# Reading a nanobody's interface with MLP-like protein 43

The starting design is a 124-residue nanobody, modelled against a strand and a helix of MLP-like protein 43 isoform X7 from Arachis ipaensis.

Target: MAISGNISVEVVIQVPASKLFHILAKEFHNIQNICERVHGANLHEGDDWHCTDSVKHWTCHIDGKVITFKERIEAIDEEKKLIKYSIFDGDIGQNYKLFKDNVQVTETNNESASVKWTIEYEKINEDVKSPYGYLEFLEKSTIEVGDHLHKA

Starting nanobody: QVQLVESGGGLVQAGDSLTLSCAASGRYVNLLSMGWFRQHPGKEREFVASITGIEGSTYYADSVKGRFTISRDDVKNMVYLQMNSLKPEDTAVYYCAAWRYRPNEIEVSLVHYWGQGTQVTVSS

Numbering runs sequentially along each chain, not by an antibody scheme. The binder's CDR3 loop makes most contacts, pairing its backbone with target S8 and reaching the helix around target Y132 and E139. CDR1 meets target V12 and Q14, while CDR2 forms a salt bridge with target K116. All structures and binding outcomes here come from computation, not measurement.

Mutations are always in the binder, and each variant is built on and compared with the running best.

## CDR3 between strand and helix

Q: R102 pairs backbones with target S8 and forms a salt bridge with E10, close to the like-charged K116. I54 grazes target E10, and L110 rests on target Y132. Could I54G, R102Q and L110V weaken the interaction?

A: Unlikely; they are predicted to strengthen it, and this becomes the running best. Q102 keeps the backbone pairing, V110 still meets target Y132, and G54 makes no lasting contact. Relief of repulsion from target K116 may outweigh the lost salt bridges of R102 and binder E55.

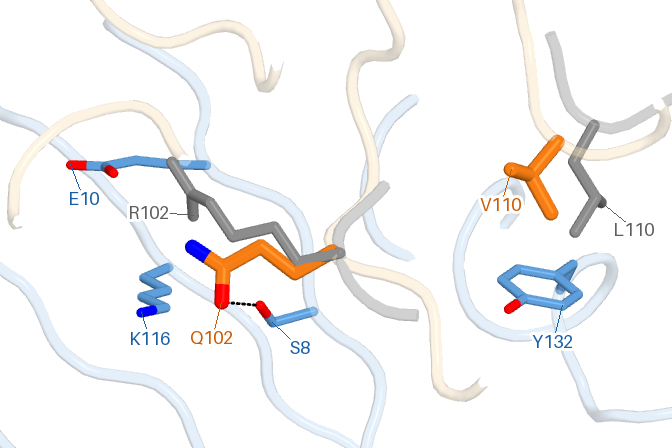
R102Q and L110V near target S8, E10, K116 and Y132, with old side chains gray, new ones orange and target residues blue. These views use one predicted model apiece and draw its polar contacts as dashes; the text goes by what most predictions agree on, which may be fewer bonds.

Q: Y101 packs against target V9, Y132, L135 and E136 and hydrogen-bonds to E139. E107 has no stable contact. Do Y101K and E107D leave binding intact?

A: No, predicted binding is badly impaired, and no reliable pose emerges. Lysine probably suits this largely hydrophobic patch poorly.

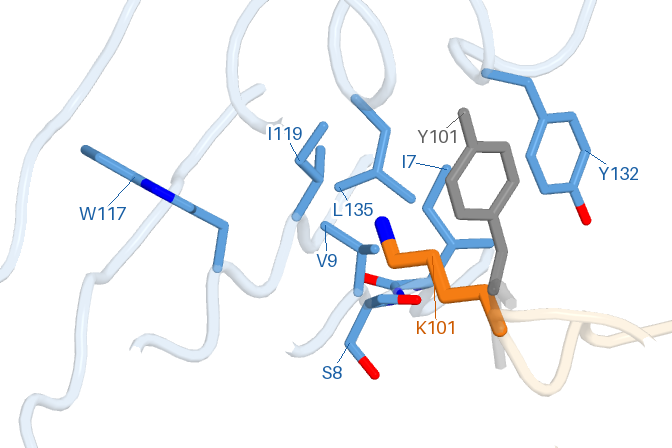
Y101K, laid onto the earlier pose, near target V9, Y132 and L135.

Q: Besides Y101 in that patch, Q102 pairs with target S8, and N104 touches target S4, G5, N6 and Y132. Is the Y101F, Q102H, N104D variant worth synthesizing for tighter binding?

A: No, it is predicted to bind worse. F101 keeps the packing but loses the bond to target E139. H102 adds a hydrogen bond to target S8, D104 trades target S4 for Y121, and R100 gains a salt bridge with target E136. These mixed changes leave the cause unclear.

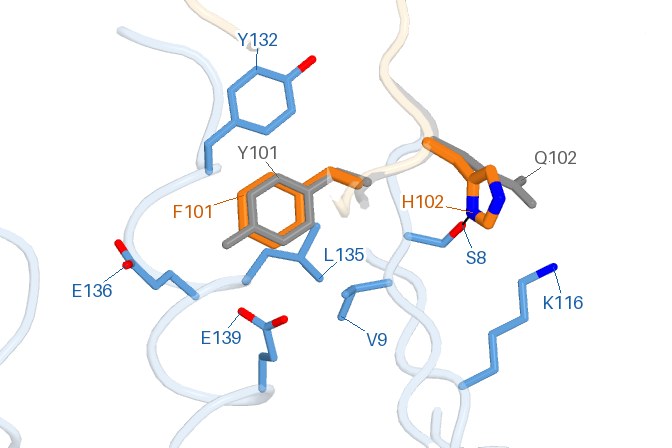
Y101F and Q102H near target S8, V9, Y132 and E139.

Q: R100 forms a salt bridge with target E139, P103 rests on target Y132, and N104 contacts the target's N-terminal stretch. Should R100H, P103E and N104Q count as a gain of binding?

A: No, the computed loss is large, with no trustworthy pose. Histidine, shorter and mostly neutral, may fail to replace arginine's charge pairing.

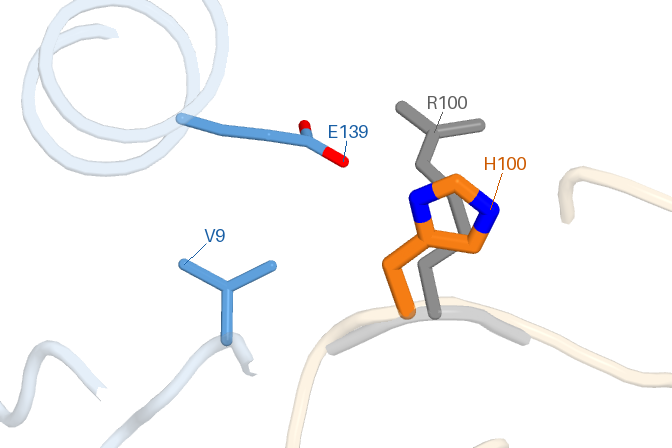
R100H near target V9 and E139.

Q: Y101 lies between target V9 and the helix, and P103 leans on target Y132. Do Y101W and P103A make the association less stable?

A: No, it is predicted to become more stable, and both carry into the new running best. W101 keeps the packing partners without the bond to target E139, and A103 meets target I7. Binder L31 now reaches target E10, R100 reaches E136 and Q102 bonds to K116, though N104 loses contacts. The larger ring may fill the patch better, or alanine may let the loop resettle.

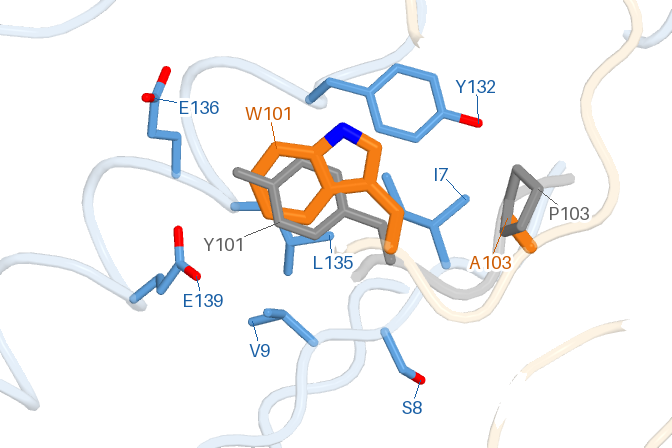
Y101W and P103A near target I7, V9, Y132 and L135.

## CDR1 alongside CDR3

Q: L31 packs on target E10. R100 forms salt bridges with target E136 and E139, near the like-charged K140. Could L31G and R100Y weaken the interaction?

A: Yes, the prediction is much weaker, with no dependable pose. Losing leucine's packing and arginine's charge could each contribute.

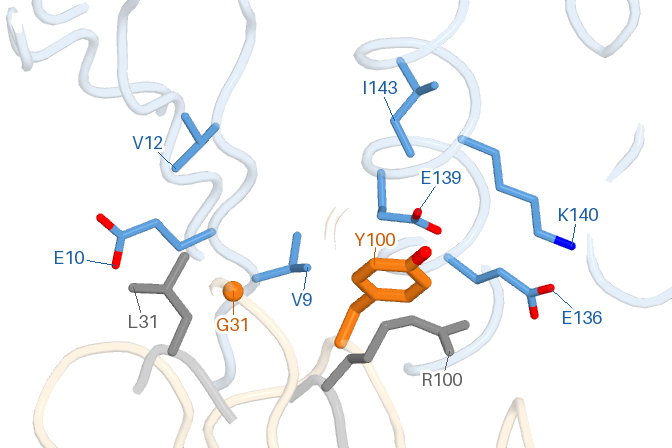
R100Y and L31G near target E10, E136 and E139.

Q: Y28 packs on target V12 and hydrogen-bonds to Q14. Q102 lies against target S8 and hydrogen-bonds to E10 and K116. Do Y28F and Q102L leave binding intact?

A: No, modelled binding falls sharply. Both keep their packing but lack polar groups for those side-chain bonds, a likely cause. Binder I106 gains target Y132, while L31 loses E10 and R100 loses E136.

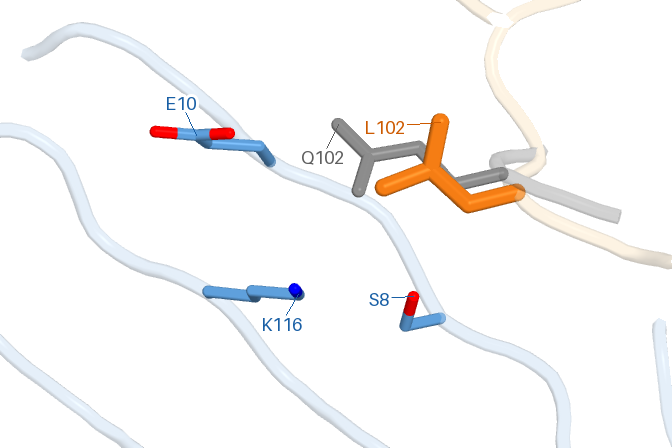
Q102L near target S8, E10 and K116.

Q: Y28 meets target V12 and Q14, W101 occupies the patch at target L135, and Q102 bonds to target E10 and K116. Is Y28W with W101I and Q102M worth making?

A: No, it is expected to bind far worse and finds no convincing pose. Isoleucine offers less surface than tryptophan, and methionine lacks glutamine's amide; either may matter.

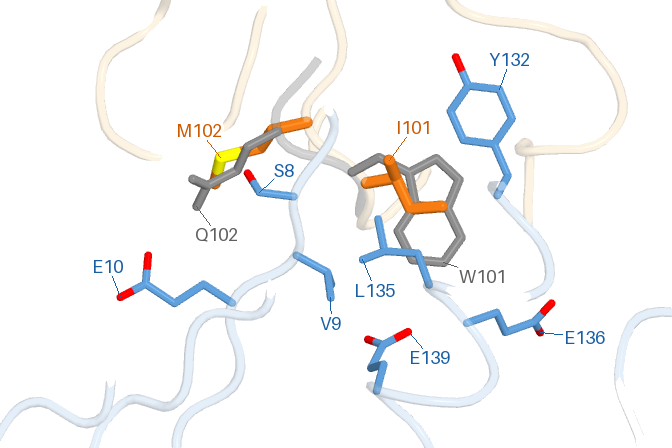
W101I and Q102M near target V9, E10, Y132 and L135.

Q: Y28 covers target V12, and R100 pairs with target E136 and E139. Is Y28A with R100Q a gain-of-binding variant?

A: No, it shows a large predicted loss and no reliable placement. Removing a ring and a charge plausibly loosens both loops.

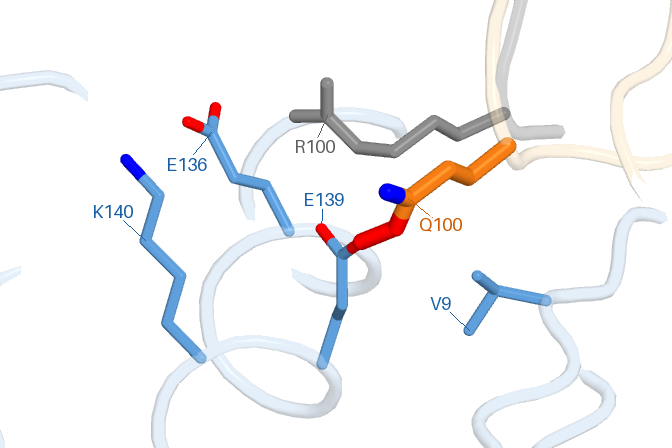
R100Q near target E136, E139 and K140.

Q: E105 packs on and hydrogen-bonds to target Y132, Y28 meets target V12 and Q14, and R100 faces the helix's glutamates. Do Y28N, R100H and E105D destabilize the association?

A: Yes, greatly, by prediction. N28 keeps only target V12, H100 hydrogen-bonds to target E139 without a salt bridge, and D105 holds target Y132 only through a backbone hydrogen bond. The shorter side chains seem to preserve too little.

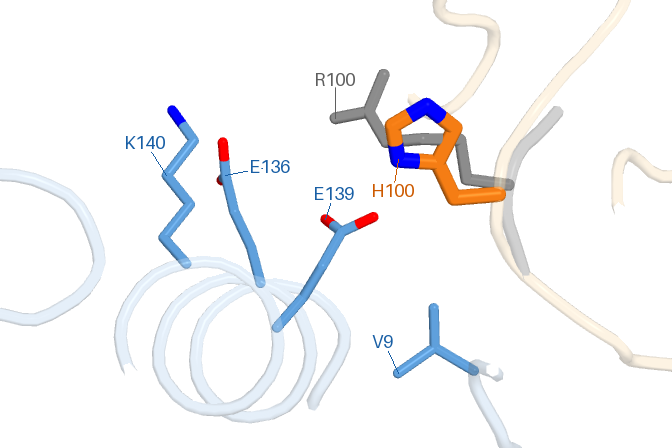
R100H near target E136, E139 and K140.

Q: L31 rests on target E10, W101 on target V9 and the helix, and Q102 bonds to target E10 and K116. Could L31R, W101Y and Q102H weaken the interaction?

A: Yes, it is computed to be far weaker. Y101 keeps its packing partners, but H102 retains only the backbone pairing and R31 merely brushes target V12. Binder Y28 loses its contacts and R100 loses target E136, suggesting a wider disturbance.

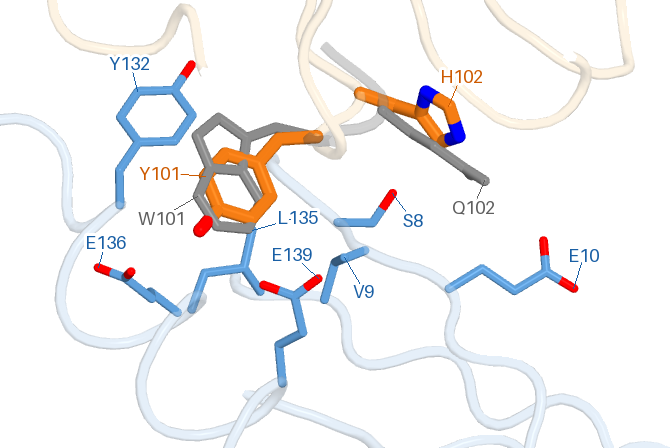
W101Y and Q102H near target S8, V9, E10 and Y132.

## Along the target's strand

Q: R100 pairs with target E136 and E139, while Q102 reaches target E10 and K116. Do R100A and Q102T leave binding intact?

A: No, predicted binding drops steeply, and the pose is uncertain. Both replacements are probably too short for those partners.

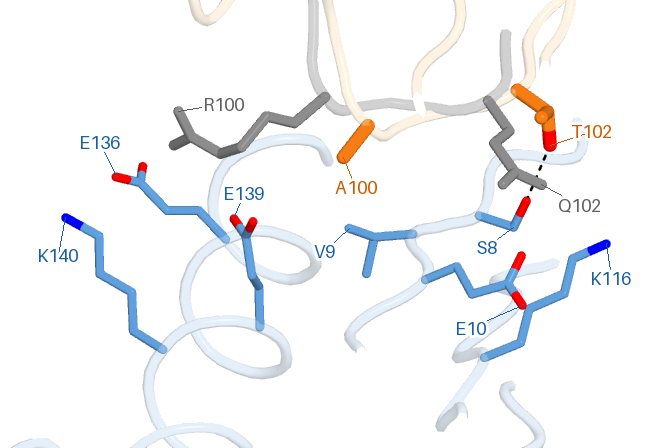
R100A and Q102T near target E10, K116, E136 and E139.

Q: Q102 contacts target S8, E10 and K116, and A103 touches target I7. Is Q102Y with A103V worth synthesizing?

A: No, it is modelled as much worse. V103 adds target Y132, and binder W101 and N104 gain hydrogen bonds. However, Y102 keeps only target S8, L31 loses E10 and R100 loses E136, so the added bulk may shift the loop.

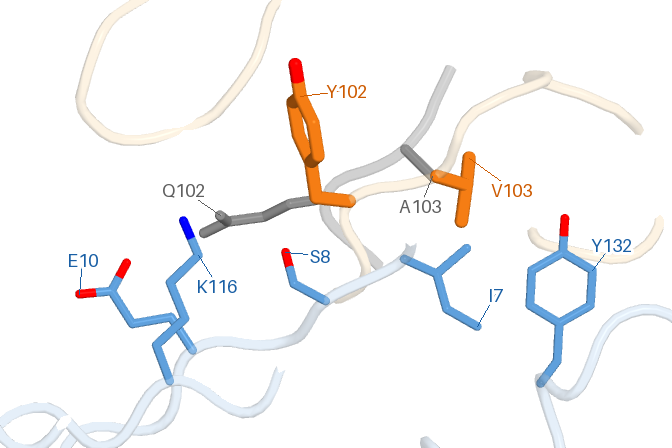
Q102Y and A103V near target I7, S8, E10 and Y132.

Q: N30 has no persistent contact, while Q102 packs on target S8 and bonds to E10 and K116. Do N30S and Q102H amount to a gain?

A: No, predicted binding declines. S30 also stays clear, L31 gains target V11, and H102 keeps only the backbone pairing. Glutamine's lost contacts are the likelier cause, though neither mutation is tested alone.

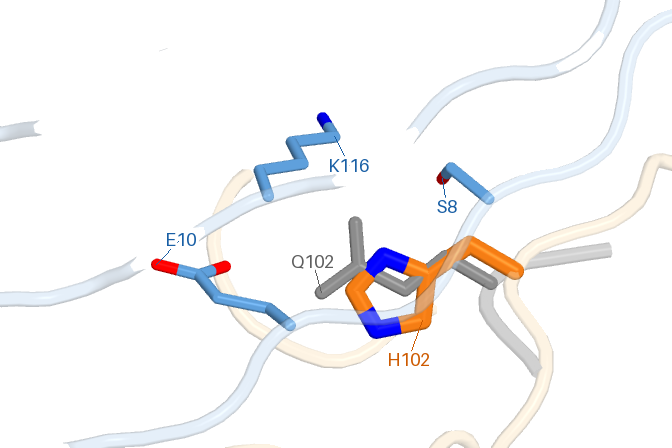
Q102H near target S8, E10 and K116.

Q: Y28, L31 and A103 pack on target V12, E10 and I7, respectively. Do Y28F, L31D and A103N make the association less stable?

A: Yes, far less in the prediction, which yields no credible pose. Aspartate may repel target E10, and asparagine may suit the nonpolar I7 poorly.

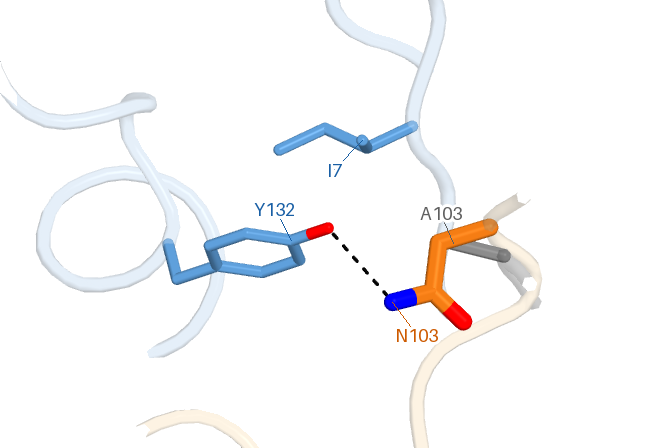
A103N near target I7 and Y132.

## Both loops and the helix face

Q: Y28 bonds to target Q14, W101 packs on target V9, Y132, L135 and E136, and Q102 bonds to target E10 and K116. Could Y28M, W101E and Q102H weaken the interaction?

A: Yes, the expected loss is severe, and no pose is convincing. Glutamate is probably unwelcome in a hydrophobic patch edged by acidic residues.

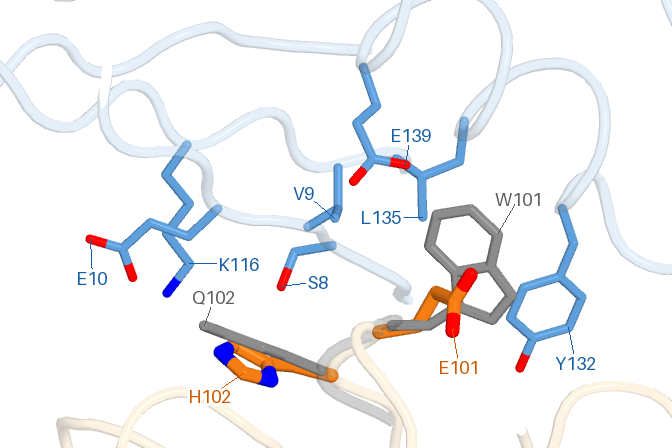
W101E and Q102H near target V9, E10, L135 and E139.

Q: Y28 meets target V12 and Q14, R100 pairs with target E136 and E139, and E105 holds target Y132. Do Y28H, R100L and E105Y leave binding intact?

A: No, computed binding is far poorer, with no dependable pose. Leucine's inability to form salt bridges is one plausible cause.

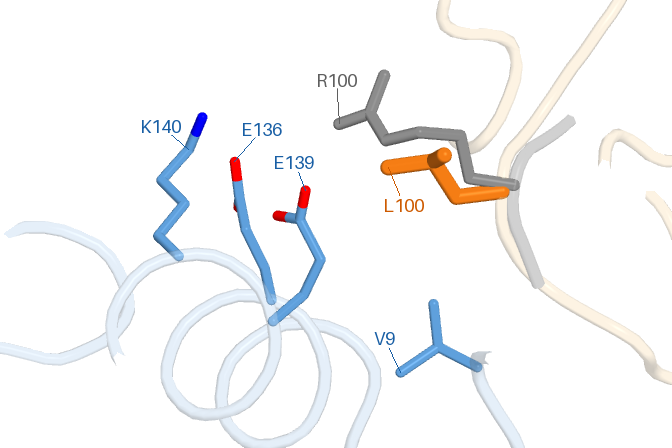
R100L near target E136, E139 and K140.

## What this target wants

The best design carries I54G, Y101W, R102Q, P103A and L110V. It is predicted to bind far better than the start, with moderate confidence in its interface.

Best design: QVQLVESGGGLVQAGDSLTLSCAASGRYVNLLSMGWFRQHPGKEREFVASITGGEGSTYYADSVKGRFTISRDDVKNMVYLQMNSLKPEDTAVYYCAAWRWQANEIEVSVVHYWGQGTQVTVSS

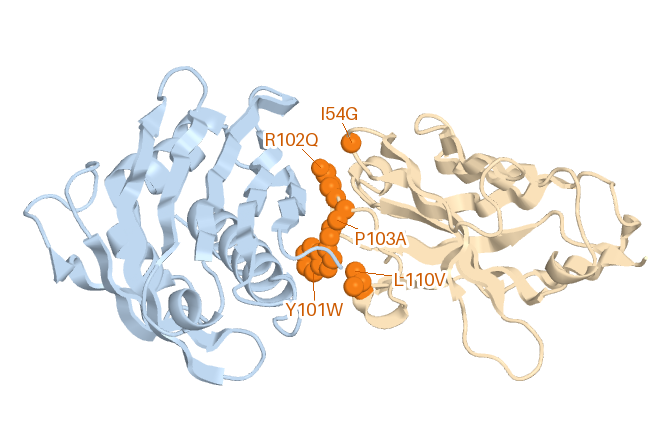
The whole complex, with the target pale blue, the binder pale orange and side chains differing from the start as orange spheres.

Because mutations always come in groups, each position's role is inferred. The predictions favor binder positions 100 to 103 as the core. Position 100 suits arginine, facing target E136 and E139. Position 101 suits a large aromatic, tryptophan here, against target V9, Y132 and L135. Position 102 suits glutamine, which pairs backbones with target S8 and bonds to both the acidic E10 and the basic K116. Position 103 suits a small nonpolar residue beside target I7.

Around that core, they favor keeping Y28 on target V12 and Q14, L31 on target E10, and E105 on target Y132. They argue against removing the charge at 100, placing charges at 101 or 31, and swapping Q102 for a hydrophobic or ring-bearing side chain.